# Substitutions in a minibinder against a GrpB family protein

The target is a GrpB family protein from the Patescibacteria group.

Target sequence: MEIVTLFPHNKKFPQLFQKEKQKLTALLPNCEIQHIGSTAVPGLGGKGIIDILVSLKNWKNKQKVIAQLKKLGFLHIHPIVAGRIFLSRVKTTKYKDAHIHLVKTGSKQYHEMLAFRDYLKKIQKRRGVIMRSKNTGATTTKMTALAIV

Starting binder sequence: QSEEELYVRIAYMGFKTGDFDAAEDFAEKIASASPASQKFLEFIRQAIKDEKKVKELYEAYKDSLSKPMREIIEELMQ

Predicted structure:
Amino acid sequence: MEIVTLFPHNKKFPQLFQKEKQKLTALLPNCEIQHIGSTAVPGLGGKGIIDILVSLKNWKNKQKVIAQLKKLGFLHIHPIVAGRIFLSRVKTTKYKDAHIHLVKTGSKQYHEMLAFRDYLKKIQKRRGVIMRSKNTGATTTKMTALAIV
Amino acid sequence: QSEEELYVRIAYMGFKTGDFDAAEDFAEKIASASPASQKFLEFIRQAIKDEKKVKELYEAYKDSLSKPMREIIEELMQ
């Protein structure tokens, strides 16, 4: 049975995110902008569309933030789930595909999205450590789910 | 924890946090391993279509899933 790795690392995702972050920060100076999901993890996200966390402290301002995101081509807005608004942008000659997750800063959804990214980073890093250890001896690493509060 | 259990955990965490590509990808990676793994993929695909009904969908699927799968999903649903 072949050893199955997660996804091949796609080096373009960090560069794509930085370009989007620059535009988003200019338009939304009061929002926090983070790279999340599997595309934020070295060695993961090989087929994915970048996922961007946009968080704001005052949730009453969400409609103003959505209006600004529409100016950047985020025109497809999915139904709200548990205080998360999902927006997507389809690739055009002007824009790349992207997903935005709009949440309140410090909310459960804010923490869960960051925790998922950080969990995937730990798994991918531990796989890299295991590969290095195999040059000197194999070690089985127990993987545990990140606790979600 | 087996590779299957890890991928079930990653898939459901991806679903829960809106990373639907990760959710489906990791469920697909294990789908051929057993009838239970195929049912898990079906559950994830249905949940992605209607996130609000995930608990109702889980009740419909849970008897088709393995015990380790049920334990992981129920832990993460909390």

Every structure and binding effect described here is a computed prediction, and none has been measured.

## 1. Gly18Lys + Ala22Tyr

Gly18Lys + Ala22Tyr is predicted to destabilize the complex severely relative to the starting design, which remains the template, the best design so far. In the binder, loop residue Gly18 lies at the edge of the target's Arg84, Phe86 and His101, and Ala22 in helix 2 grazes the target's Ser38. The candidate cannot be placed reliably, so its contacts are unknown. Crowding by either larger side chain is a possible cause.

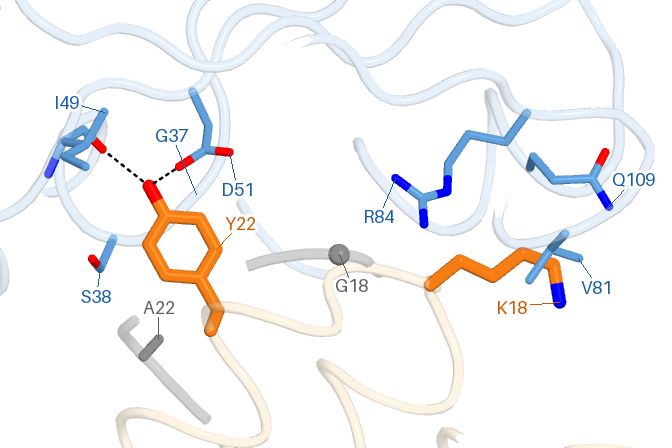
Gly18Lys + Ala22Tyr near target Ser38, Asp51 and Arg84, with old side chains in gray, new ones in orange and target residues in blue. Here and below, any dashes link polar atoms that lie close in one sampled model; the text goes by what most predictions agree on, which may be fewer bonds.

## 2. Ile10Tyr + Asp25Ser

Ile10Tyr + Asp25Ser is computed to be highly unfavorable and is dropped. Ile10, in binder helix 1, rests against the target's Phe116 and Leu120. Tyrosine keeps Leu120 and reaches Tyr119, Ile123 and Val149, but leaves Phe116. In helix 2, Ser25 brushes the target's Leu6 and Phe7, where aspartate had no lasting partner. The binder moves, its Asp21 meeting target Lys47 and its Asp19 losing Phe116. The ring may be too bulky for position 10, though its effect cannot be separated from the serine's.

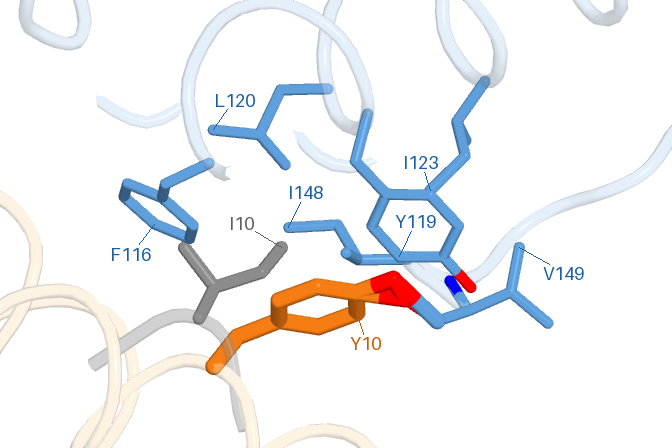
Ile10Tyr with target Phe116, Tyr119, Leu120 and Ile123.

## 3. Ala22Gln

Ala22Gln is predicted to weaken binding greatly, and the template keeps alanine. The glutamine forms a hydrogen bond to the backbone of target Ser38, while binder Asp19 loses its own bond to that backbone. The binder resettles, gaining contacts with the target's Arg127 and Leu44 but separating its Ile10 from Phe116 and its Met13 from Tyr119. Those aromatic contacts appear to be worth more than their replacements.

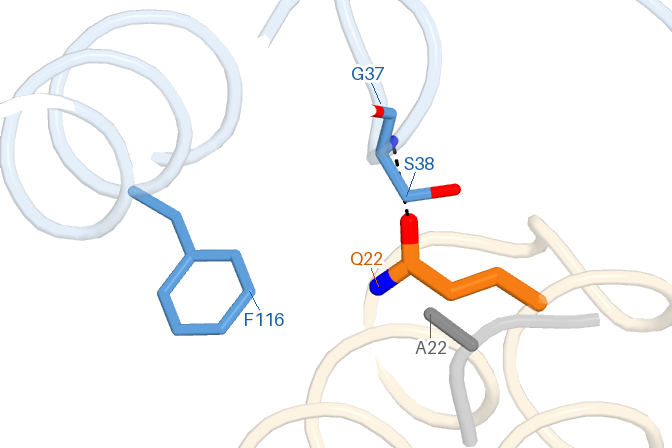
Ala22Gln with target Gly37, Ser38 and Phe116.

## 4. Gln78Glu

Gln78Glu is computed to be roughly neutral and is not adopted. The binder's last residue goes from skimming target Lys108 to making a backbone hydrogen bond with it, and binder Arg9 settles against target Tyr119. The new carboxylate forms no salt bridge, and a chain end may be too mobile for one bond to matter.

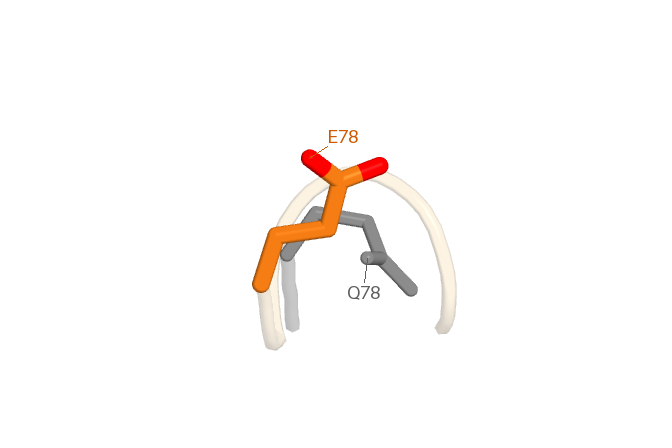
Gln78Glu, with no target residue near enough to be drawn.

## 5. Glu3Leu + Thr17Leu

With Glu3Leu + Thr17Leu, both in binder helix 1, the complex is predicted to be strongly destabilized, so the template stands. Position 3 loses its faint contact with target Arg127. Thr17 lies against the target's Glu112 and Met113, whereas leucine exchanges Met113 for Phe116 as the binder shifts. The larger side chain may fit this spot poorly, but the lost negative charge near Arg127 could also contribute.

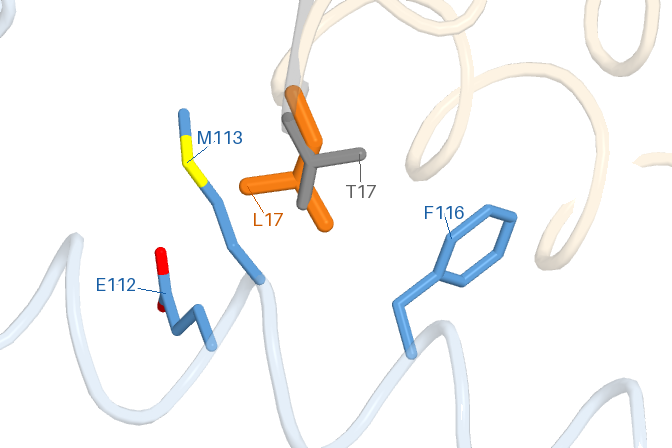
Thr17Leu with target Glu112, Met113 and Phe116.

## 6. Phe26Lys + Glu75Asp

Phe26Lys + Glu75Asp is computed to be unfavorable and is set aside. Neither binder position has a persistent target contact in the template, and position 75 in helix 5 still has none. Lys26 in helix 2 just reaches the target's Leu44, Ile148 and Val149. A charge suits such nonpolar neighbors badly, which makes the lysine the likelier cause, although the pair does not isolate it.

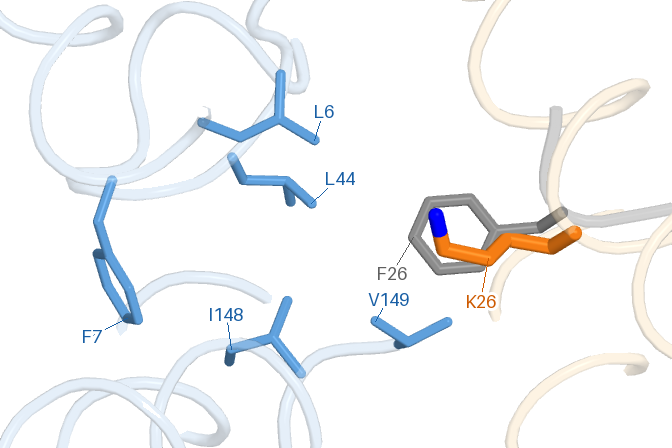
Phe26Lys with target Leu6, Phe7, Leu44, Ile148 and Val149.

## 7. Arg9Met

Arg9Met is predicted to weaken binding, and arginine stays. Both side chains make only glancing contact from binder helix 1 with target Tyr119. The binder nevertheless shifts, bringing its Asp19 against target Gly37 and taking its Met13 off Tyr119. The cost seems to arise at Met13, one helical turn from the substitution.

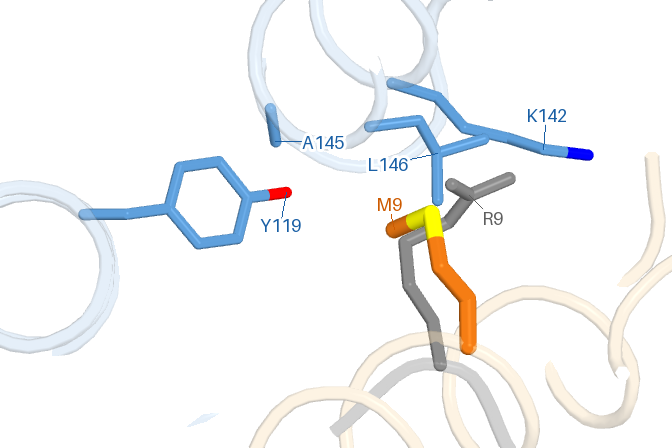
Arg9Met with target Tyr119, Lys142, Ala145 and Leu146.

## 8. Gly14Leu + Ala22Gly

Gly14Leu + Ala22Gly is computed to be very unfavorable, leaving the template unchanged. Gly14 in binder helix 1 only skims target Phe116, and leucine presses against that ring. The binder is displaced: its Ile10 and Asp19 both leave Phe116, and its Thr17 leaves target Glu112. Gly22 also loses the light touch on target Ser38. Leucine may wedge the surfaces apart, while glycine may loosen helix 2.

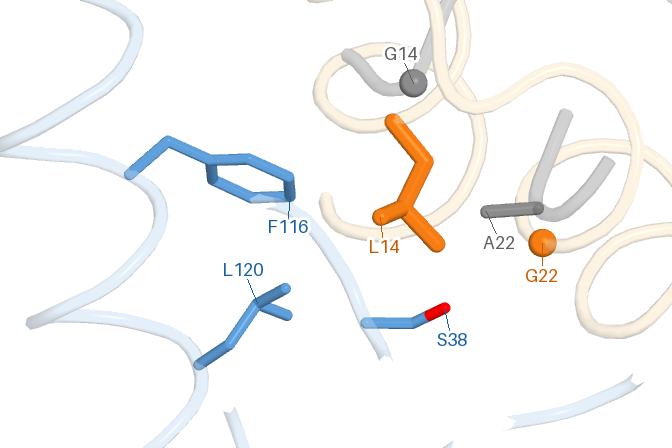
Gly14Leu + Ala22Gly with target Ser38, Phe116 and Leu120.

## 9. Tyr7Phe

Tyr7Phe leaves predicted binding about the same and is not kept. Removing the hydroxyl from this binder helix 1 residue ends a marginal contact with target Arg127, which apparently contributes little.

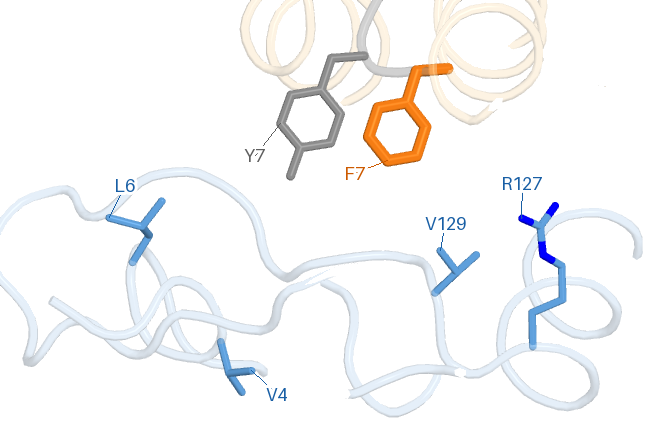
Tyr7Phe with target Val4, Leu6, Arg127 and Val129.

## 10. Gln78Thr

For Gln78Thr, the computed effect is negligible, and the template retains glutamine. Although the binder shifts, threonine grazes target Lys108 much as glutamine does. Together with the glutamate candidate, this suggests a tolerant chain end.

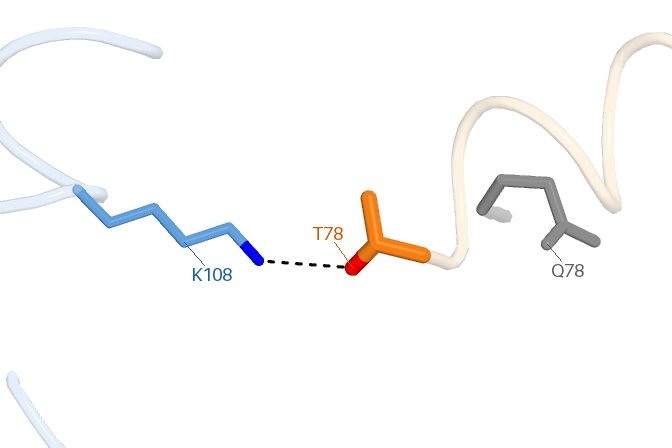
Gln78Thr with target Lys108.

## 11. Arg9Leu

Arg9Leu is predicted to destabilize the complex and is discarded. Leucine keeps the faint contact with target Tyr119, but the binder moves and its Met13 again loses that ring. Two nonpolar replacements now give the same pattern, so arginine may help hold helix 1 in position, although its direct contacts do not show how.

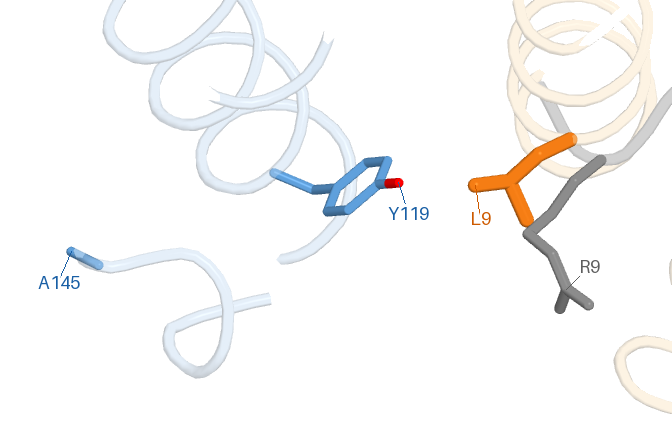
Arg9Leu with target Tyr119 and Ala145.

## 12. Tyr7Trp + Gly14Met

Tyr7Trp + Gly14Met is computed to be unfavorable, and neither substitution is carried forward. Trp7 reaches the target's Ile3, and Met14 lies against its Phe116. In the shifted complex, binder Ile10 loses both Phe116 and Leu120, and binder Met13 loses Tyr119. As with leucine, a side chain at position 14 seems to reach Phe116 at its neighbors' expense, though tryptophan may share the blame.

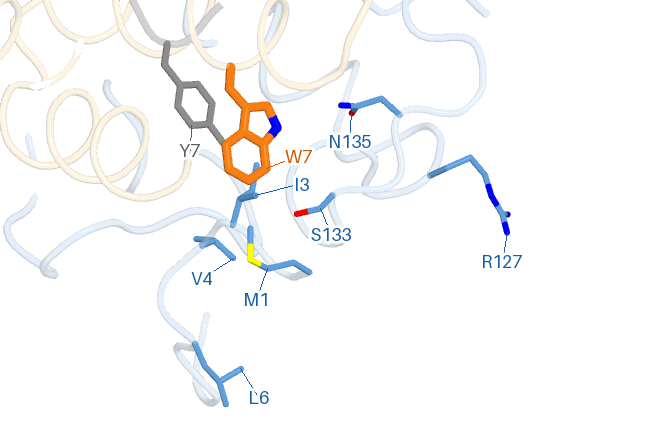
Tyr7Trp with target Ile3, Val4, Leu6 and Arg127.

## 13. Ile10Ala + Asp25Gln

Ile10Ala + Asp25Gln is predicted to strengthen binding and becomes the template. Binder position 10 gives up the target's Phe116 and Leu120 for Tyr119, and position 25, previously without a lasting partner, now rests against target Phe7. The binder reseats along the target helix bearing Tyr119. Its Leu6 makes a backbone hydrogen bond to that tyrosine, its Arg9 lies against it, and its Met13 adds target Ala115.

Alanine may let helix 1 settle closer, while the longer, uncharged glutamine suits an aromatic neighbor better than aspartate does. The gain belongs to the pair, since neither is tested alone.

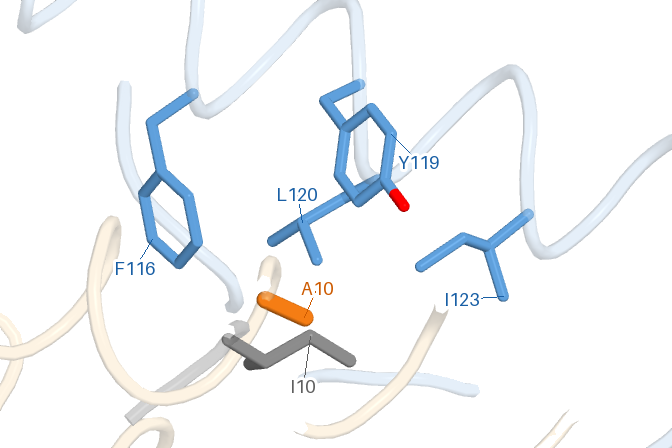
Ile10Ala with target Phe116, Tyr119, Leu120 and Ile123.

## 14. Asp19Gln

On the new template, Asp19Gln is predicted to stabilize the complex and is carried forward. Asp19, in the loop between binder helices 1 and 2, hydrogen bonds to target Ser38 and its backbone, but also sits near the negative charge of Asp51 on a target strand. Glutamine gives up both bonds, removes the like-charge pairing and keeps the contact with target Phe116. Binder Tyr7 also gains target Ile123. Relief of repulsion plausibly outweighs the lost hydrogen bonds.

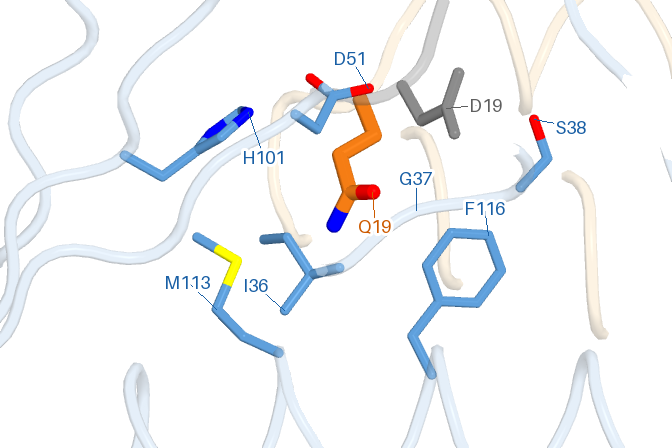
Asp19Gln with target Ser38, Asp51, His101 and Phe116.

## 15. Leu6Pro

Leu6Pro is computed to make little difference, so the template keeps leucine. This binder residue retains its backbone hydrogen bond to target Tyr119 and trades contact with Arg126 for Ile123, while binder Gln1 loses its backbone bond to Arg126. Proline is often tolerated near the start of a helix, and the exchanges seem to balance.

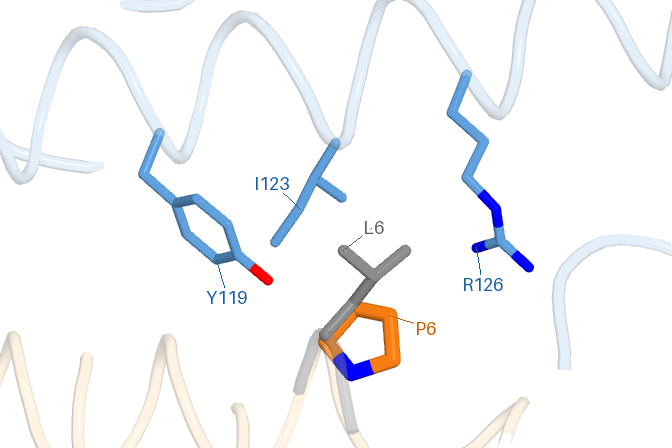
Leu6Pro with target Tyr119, Ile123 and Arg126.

## 16. Phe26Leu

Phe26Leu is predicted to weaken binding and is not adopted. In the current template, binder Phe26 spans the target's Leu6, Phe7, Leu120 and Ile123. Leucine reaches only Phe116 and Leu120. Binder Gln25 loses target Phe7, binder Leu6 loses its bond to Tyr119, and binder Lys29 loses its bond to the backbone of target Leu6 while approaching the like-charged Arg127. The broad ring appears to tie a target loop and helix together in a way the smaller side chain cannot.

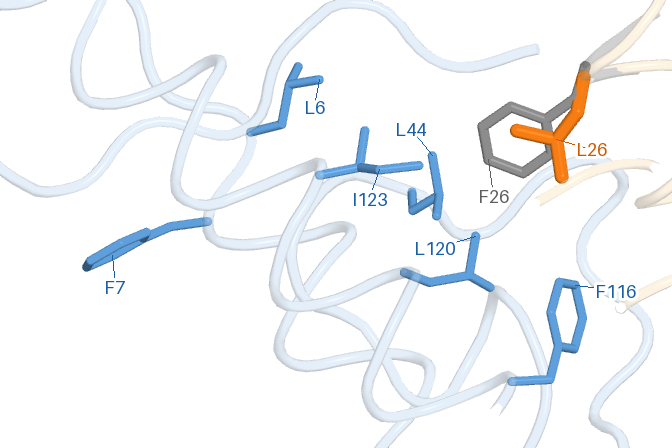
Phe26Leu with target Leu6, Phe7, Phe116, Leu120 and Ile123.

## 17. Lys16Arg

Predicted binding is essentially unchanged by Lys16Arg, and lysine stays. At this position in binder helix 1, both residues lie against target Glu112 and form a salt bridge with it, make a backbone hydrogen bond to Arg84, and sit near the positive Lys108. Either long, basic side chain seems to serve.

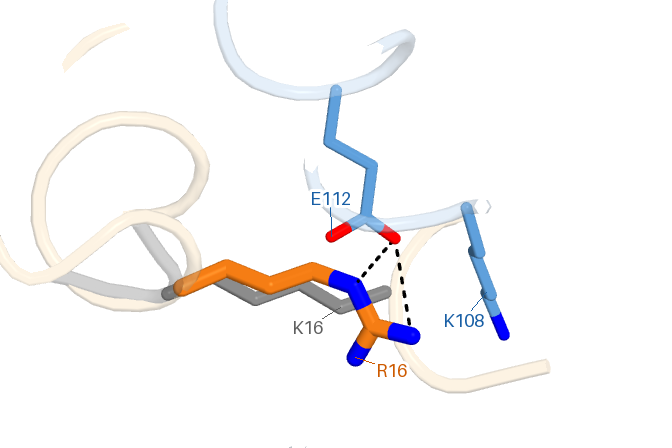
Lys16Arg with target Lys108 and Glu112.

## The best design

The best design is candidate 14, which carries Ile10Ala + Asp19Gln + Asp25Gln. It is computed to be far more favorable than the starting design, and its interface is predicted with confidence.

Final binder sequence: QSEEELYVRAAYMGFKTGQFDAAEQFAEKIASASPASQKFLEFIRQAIKDEKKVKELYEAYKDSLSKPMREIIEELMQ

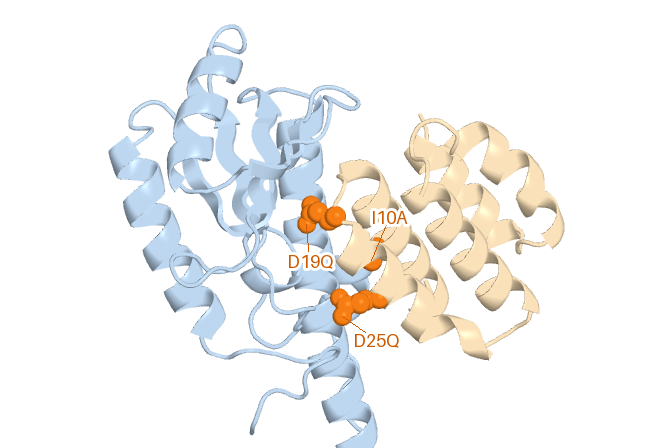
The whole final complex, with the target in pale blue, the binder in pale orange and the side chains that differ from the start as orange spheres.

## What this target wants

The predictions favor a binder that covers the target's helical patch of Ala115, Phe116, Tyr119, Leu120 and Ile123, along with loop residues Leu6 and Phe7. Binder Met13 supplies a flexible nonpolar side chain across Ala115, Phe116 and Tyr119, and Phe26 supplies an aromatic ring between helix and loop. Small residues are favored around them: alanine at 10, in combination with glutamine at 25, alanine at 22, and probably glycine at 14 and 18.

At the polar margin, the predictions favor neutral glutamine over aspartate at binder position 19, near target Asp51, and arginine over methionine or leucine at 9. Lysine and arginine serve equally at 16, opposite target Glu112. The best design also retains binder Thr17 against target Glu112 and Met113, and a salt bridge from binder Glu51 to target Arg84. Binder positions 6, 7 and 78 tolerate proline, phenylalanine, and glutamate or threonine, respectively, without predicted gain.

The changes to avoid are shrinking Phe26, returning a negative charge to position 19, and enlarging position 22. Bulk at 10, 14, 17 or 18 is also suspect, though tested only in pairs. A new contact is generally not favored when it comes with Met13 leaving the target's Tyr119.